# Design review: a nanobody against a Sphingomonadales antitoxin protein

The target is an antitoxin Xre/MbcA/ParS-like toxin-binding domain-containing protein from Sphingomonadales, possibly just one domain of it. The binder is a 123-residue nanobody, numbered sequentially rather than by an antibody scheme.

Target sequence: MSIHYFRSFHDPEELVSHPQLEPEVKRAILASWASDAFTVRSQPTLRKPPELSQPVPVQNVLDALKKLDPICRQ

Starting design: AVQLQASGGGFVQPGGSLRLSCAASGFLGFLNVMGWFRQAPGKEREFVSAIRLKEGDTYYADSVKGRFTISRDNSKNTVYLQMNSLRAEDTATYYCAAGLLYGARREEDYHYWGQGTQVTVSS

The predicted pose of the binder on its target:
């Protein structure tokens, strides 16, 4: 049995496709990742929240949020 | 899905002590933080304390610093809140919460919530 109390995601798509997280939890995480608080100062279109292993374009986070809206509300 | 079971509430006189427990079960692989919030009748729910599960860093509301101590037992997936020197104003329903984000103090940092346990401090 693996115990993983602190994990990084590679990208927003890994979160969207995760089979054990609820959609409302995924949305809350993605909303946090899009926050200006995690903006990469030298590249303001990027976000680097602590839960991602690398910076990602904010548009990728927003696109991931869109993928959750038409699929499930549970 | 993560389930949180809070326990340890009760009635106690001012100056007394209680120890709350919160056991986590289910899919625990992404949890970063567990903590406690409380809500007194007629008031908004407020942050009490939190602990980061990997690093062990602890956080306290100013109103409880020096009186409350949060701790964890990762082998049991349980956090504890030792509440000493209890006062009437500590009377509230105490909610255990768990989050997947790095933040620790805001309700928005927490994604799973227990049902709560009542703490009543009265003469």

The binder's CDR1 lies along the target's N-terminal region, with F27 against target H18 and Q20, and F30 against target R7, F9 and H18. Binder N32 and K54 meet target F6, while binder L53, N74 and N77 gather around target Y5.

In CDR3, L100, L101 and H111 cover the target's helical residues V25, I29 and S32, Y102 reaches target P50 and E51, and Y112 hydrogen-bonds to target E22. Binder A1 pairs its backbone with that of target Q20.

All structures and outcomes here are computed predictions, and none comes from an experiment.

## The CDR3 and CDR1 contact surfaces

Round 1 mutates Y to G at position 102, where the ring rests on target P50 and the backbone hydrogen-bonds to target E51. Scoring places the variant below the starting design in predicted binding. No reliable pose emerges. Glycine probably gives up the ring's packing against proline and also loosens the loop.

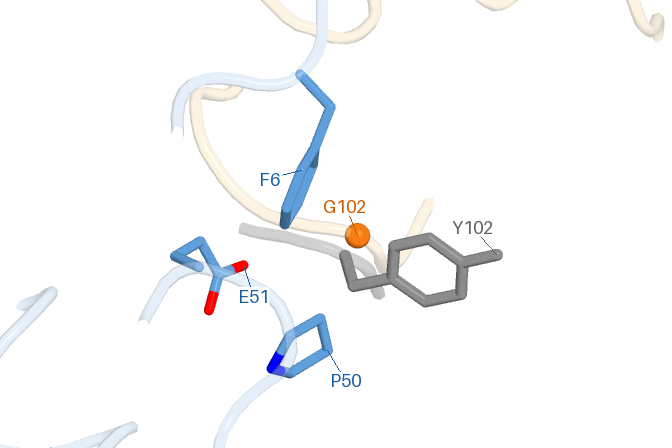
Y to G at position 102 near target F6, P50 and E51, with the old side chain gray, the new residue orange and the target blue. Each close-up shows one of several predicted models, with close polar atoms joined by dashes; some don't hold up in repeat predictions, and the text doesn't count them.

Round 2 pairs F to T at position 27 with F to S at position 30. Between them, the original rings cover target R7, F9, H18 and Q20. Modeling suggests that the binder loses affinity. Its placement becomes uncertain, plausibly because two small polar side chains leave much of this patch uncovered.

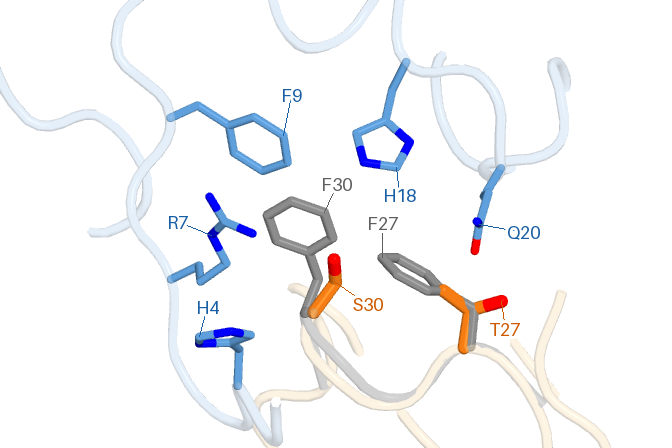
F to T at position 27 and F to S at position 30, overlaid on the earlier pose beside target R7, F9, H18 and Q20.

Round 3 brings G to S at position 29 and Y to T at position 112. The glycine only grazes target H4 through R7, while the tyrosine hydrogen-bonds to target E22 and lies against E22 and V25. With both in place, the binder is predicted to underperform the start. There is no dependable pose, but threonine may be too short to reach the glutamate, or serine may restrict the CDR1 backbone.

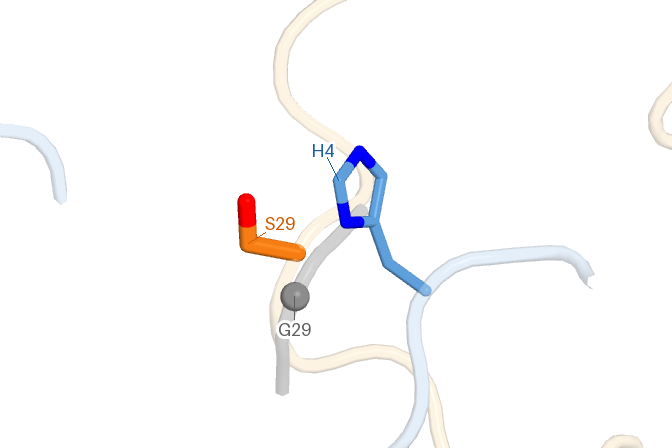
G to S at position 29, beside target H4.

Round 4 combines R to W at position 52, a CDR2 site that brushes target F6, with L to I at position 101, which contacts target I29, S32 and E51. The pair scores below the start in predicted binding. The model settles on no clear arrangement, so either the bulky indole or isoleucine's branching near the backbone could be responsible.

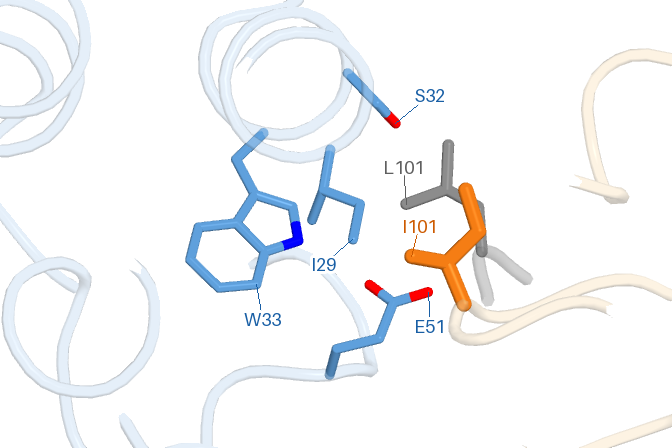
L to I at position 101, among target I29, S32, W33 and E51.

## Position 30 and the neighboring loops

Round 5 mutates F to D at position 30, facing target R7, F9 and H18, and Y to F at position 102, beside target P50 and E51. Modeling suggests that the binder roughly retains its affinity, and the start remains the current lead.

Binder D30 forms a salt bridge with target R7 and a hydrogen bond to target H18, which may compensate for the missing ring. Binder F102 keeps the tyrosine's contacts, suggesting that the hydroxyl matters little there. Binder N74 leaves target Y5.

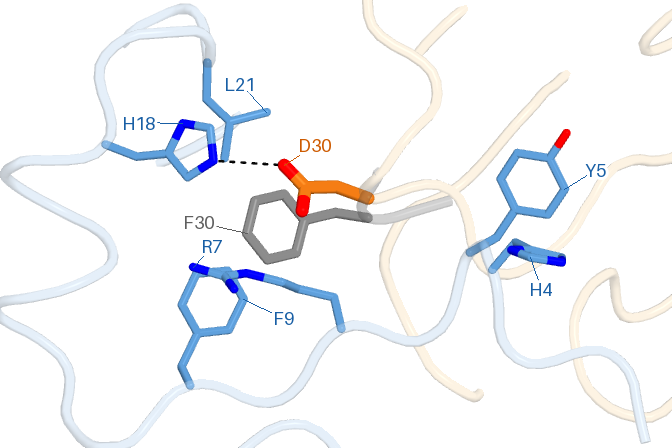
F to D at position 30, with target R7, F9 and H18 nearby.

Round 6 mutates F to Y at position 30, on the same patch, and G to F at position 103, a CDR3 site with no lasting target contact. With these in place, the binder is predicted to outbind the start by a wide margin, and both mutations enter the current lead.

Binder Y30 keeps the ring's packing and adds a hydrogen bond to target E14, while binder F103 settles against target F38 and P50. These additions probably outweigh the packing lost between binder L53 and N74 and target Y5, and between binder L101 and target E51. This round cannot divide the credit between the mutations.

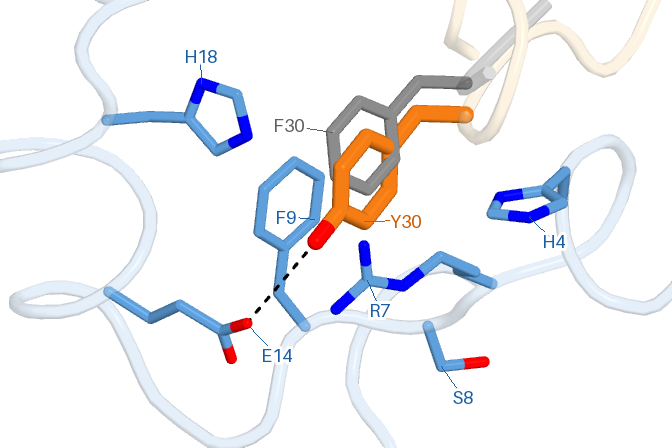
F to Y at position 30, among target R7, S8, F9, E14 and H18.

Round 7 makes Y to F at position 30, removing the hydroxyl that meets target E14, and L to V at position 100, which lies against target L21 and I29. Scoring puts predicted binding far below the current lead's.

Binder F30 now touches target F9, L15, H18, L21 and I29, and binder V100 meets target V25 and I29. The ring may be sliding into space vacated by the leucine. Binder L101 trades target I29 for A28, and binder Y102 gains target F38. Binder G29 loses the lead's backbone hydrogen bond with target R7, and binder L53 leaves target F6.

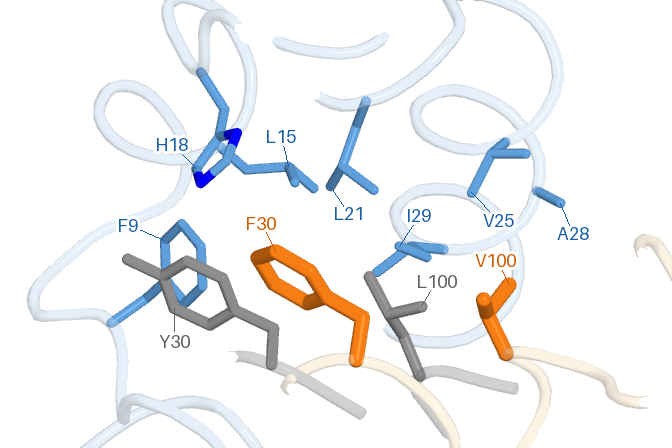
Y to F at position 30 and L to V at position 100, near target F9, L15, H18, L21, V25 and I29.

Round 8 pairs Y to N at position 30, between target R7, F9, E14 and H18, with L to F at position 101, against target I29 and S32. Modeling suggests a large loss of affinity. No trustworthy pose results. Asparagine lacks tyrosine's reach and flat surface, and phenylalanine may crowd the target helix.

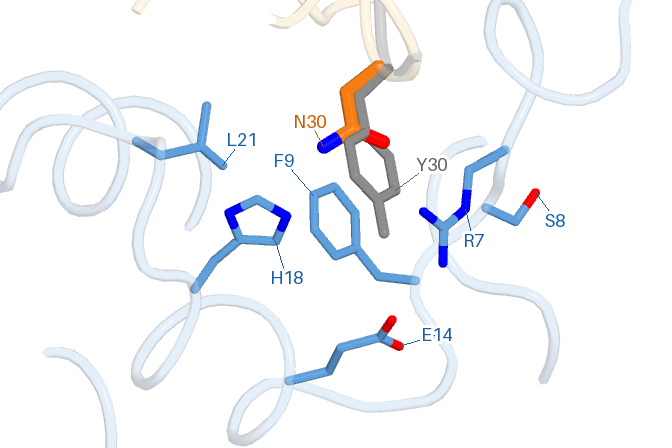
Y to N at position 30, overlaid on the earlier pose among target R7, F9, E14 and H18.

Round 9 mutates L to K at position 28, a CDR1 residue with no consistent target contact. With lysine in place, the binder is predicted to fall far short of the current lead.

Binder K28 reaches target I3 and binder N32 gains target F6, but the backbone hydrogen bonds from binder A1 to target Q20 and binder G29 to target R7 disappear. The leucine may help shape CDR1, so that a charged replacement disturbs contacts made by other residues.

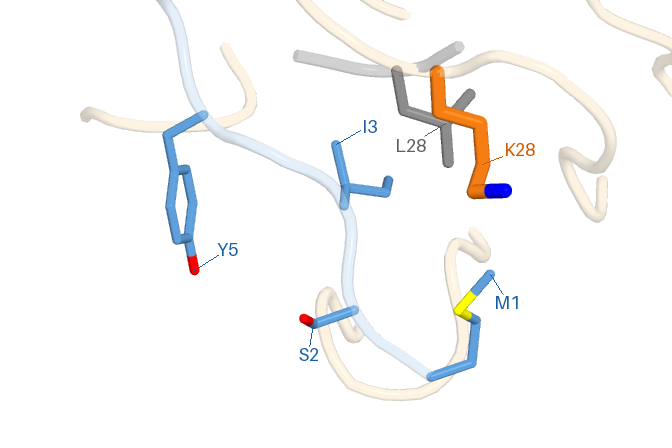
L to K at position 28, near target M1, S2, I3 and Y5.

## CDR3 against the helix and the F38–P50 patch

Round 10 combines L to F at position 101, on target I29 and S32, with F to L at position 103, on target F38 and P50. The swap scores far below the current lead in predicted binding. Its pose is unresolved. Since overall composition is unchanged, side-chain shape at one or both sites probably matters beyond hydrophobicity alone.

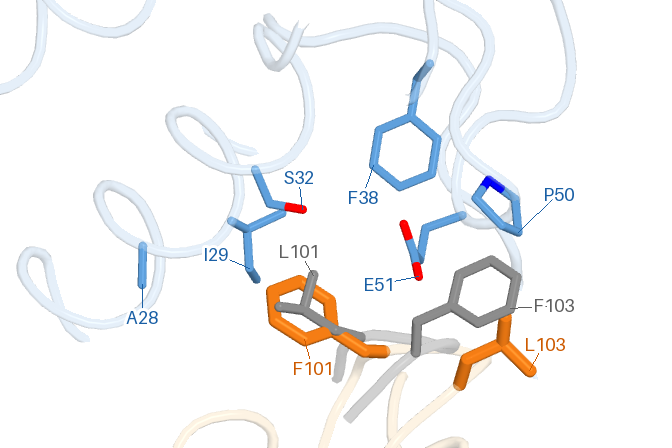
L to F at position 101 and F to L at position 103, near target I29, S32, F38 and P50.

## The H18–Q20 edge and CDR2

Round 11 mutates F to I at position 27, against target H18 and Q20, and K to R at position 54, against target F6. Modeling suggests that the binder gains affinity, and both mutations carry forward.

Binder I27 touches only target Q20, and binder R54 stays on target F6. Binder A1 exchanges its backbone bond with target Q20 for one to target E22, and also contacts target L21. A smaller residue 27 may let the binder's N-terminus resettle, or arginine's flat guanidinium group may suit the target ring. Neither effect is isolated.

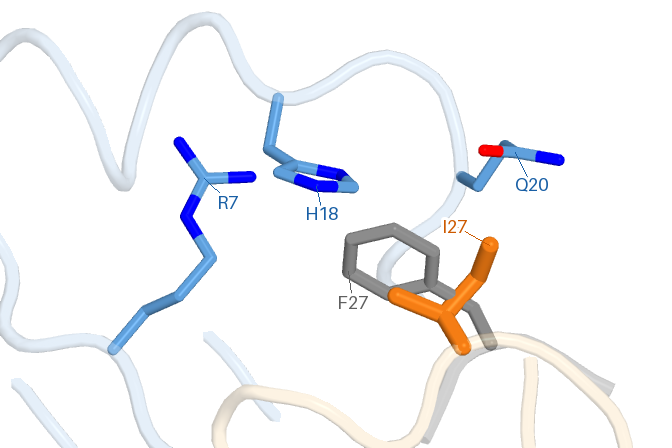
F to I at position 27, beside target R7, H18 and Q20.

Round 12 mutates I to L at position 27, where isoleucine contacts target Q20. With leucine in place, the binder is predicted to outbind the current lead, and it takes over that role.

Binder L27 spans target H18, Q20 and L21. Binder L28 gains target I3, while binder A1 releases target L21. As the two side chains are isomers, the gain likely comes from shape: leucine branches farther from the backbone and seems to fill this site better.

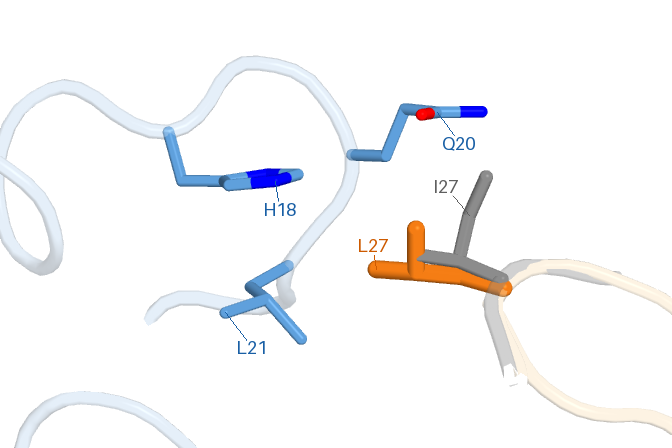
I to L at position 27, beside target H18, Q20 and L21.

## Around target R7 and E14

Round 13 makes Y to F at position 30 and L to F at position 100. The tyrosine now hydrogen-bonds to target R7 and E14 and lies against R7, S8, F9 and H18, while the leucine covers target L21 and I29. Scoring places predicted binding far below the current lead's. The binder cannot be placed reliably. A larger residue 100 may crowd the helix, compounding the loss of the hydroxyl.

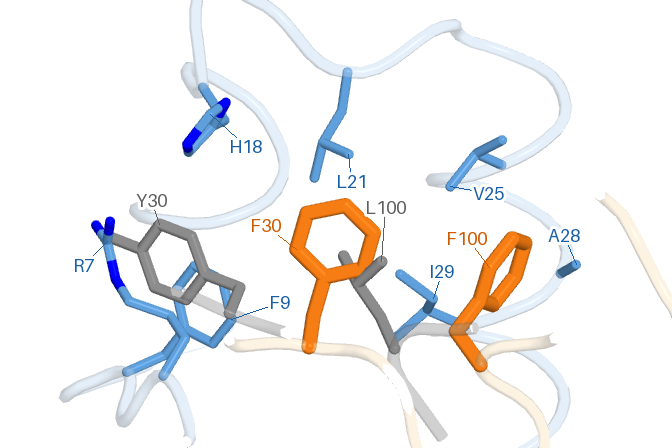
Y to F at position 30 and L to F at position 100, near target R7, F9, H18, L21 and I29.

Round 14 makes Y to F at position 30 alone, starting from those same contacts. Modeling suggests that the binder loses affinity. The ring still lies on target R7, S8 and F9, but loses its contact with target H18 and the hydrogen bonds to target R7 and E14. This isolates the hydroxyl, which probably both supplies polar bonds and holds the ring in position.

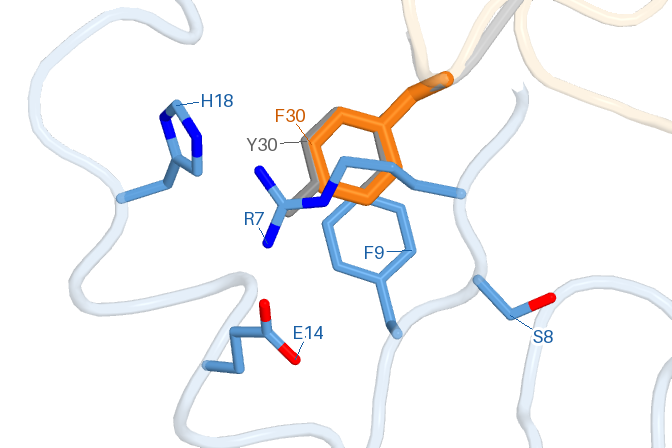
Y to F at position 30, among target R7, S8, F9, E14 and H18.

Round 15 pairs Y to L at position 30, the partner of target R7 and E14, with L to H at position 101, on target I29 and S32. With both in place, the binder is predicted to trail the current lead by a long way. No convincing pose appears. Leucine cannot make tyrosine's side-chain hydrogen bonds, and polar histidine may sit poorly against target I29.

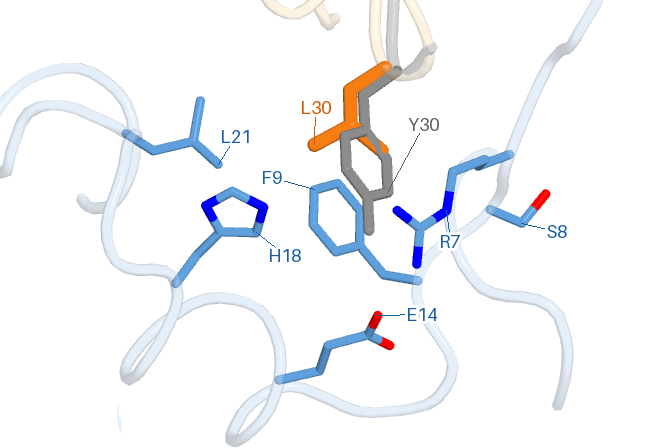
Y to L at position 30, overlaid on the earlier pose near target R7, F9, E14 and H18.

Round 16 mutates L to F at position 27, on target H18, Q20 and L21, and G to D at position 29, whose backbone pairs with that of target R7. The variant scores below the current lead in predicted binding.

Binder F27 keeps leucine's partners, and binder A1 regains its backbone bond with target Q20. Binder D29 keeps the backbone pairing, contacts target Y5 and R7, and forms a salt bridge with that arginine. However, binder Y30 and R54 lose their hydrogen bonds to target R7. The new bridge may displace more useful interactions, though the phenylalanine could also contribute.

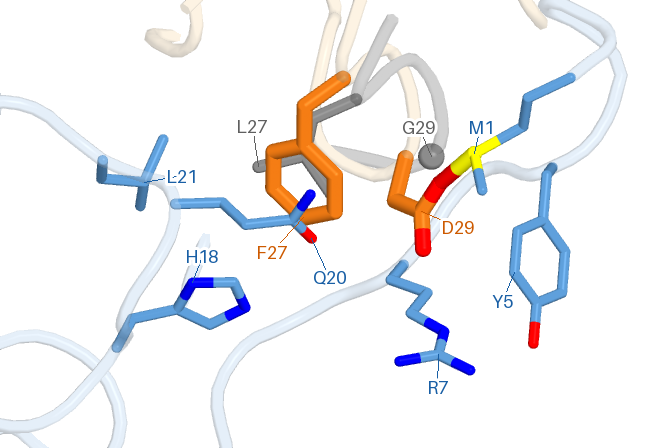
L to F at position 27 and G to D at position 29, near target Y5, R7, H18, Q20 and L21.

## CDR3 at target P50 and E22

Round 17 combines Y to V at position 102, beside target P50 and E51, with Y to M at position 112, which rests on and hydrogen-bonds to target E22. Modeling suggests a large loss of affinity.

Binder V102 retains the earlier contacts and adds packing against target E51, but binder M112 finds no stable partner. The pose shifts, separating binder A1, Y30 and N74 from target E22, H18 and I3, respectively. Losing the tyrosine's hold on target E22 is a plausible cause, though it is not tested alone.

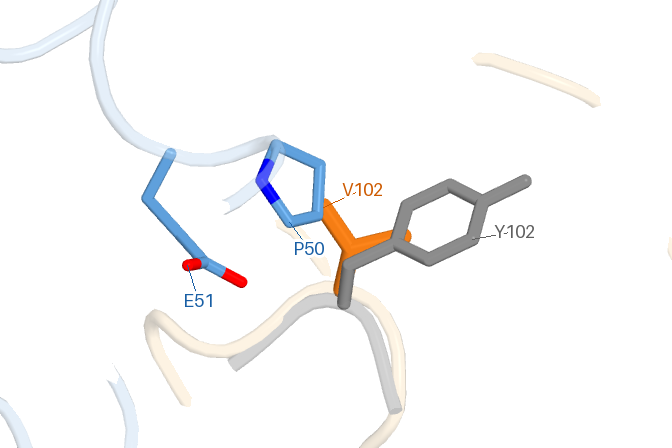
Y to V at position 102, beside target P50 and E51.

## The whole interface

The best design is the lead from round 12, predicted to bind far better than the start. It differs from the start by carrying L27, Y30, R54 and F103.

Final design: AVQLQASGGGFVQPGGSLRLSCAASGLLGYLNVMGWFRQAPGKEREFVSAIRLREGDTYYADSVKGRFTISRDNSKNTVYLQMNSLRAEDTATYYCAAGLLYFARREEDYHYWGQGTQVTVSS

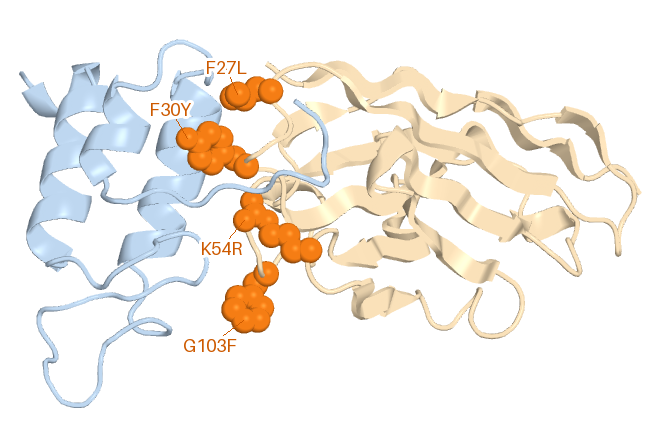
The final complex, with the target pale blue, the binder pale orange and side chains that differ from the start as orange spheres.

In the binder's CDR1, the predictions favor tyrosine at 30, with its ring against target R7, F9 and H18 and its hydroxyl reaching target E14. They prefer leucine to isoleucine at 27 and leucine to lysine at 28. Single mutations support all three preferences. Glycine at 29 and arginine at CDR2 position 54 both bond to the backbone of target R7, though their support comes only from paired mutations.

In CDR3, where the evidence is also paired, the predictions favor leucines at 100 and 101 around target I29, aromatic rings at 102 and 103 on the target's F38–P50 patch, and tyrosine at 112 for target E22.

They disfavor stripping these rings down to small side chains, altering the size or branching of the CDR3 leucines, and adding charge at binder position 28 or 29. Overall, they favor closely fitted hydrophobic side chains that leave the hydrogen bonds to target R7, E14 and E22 intact.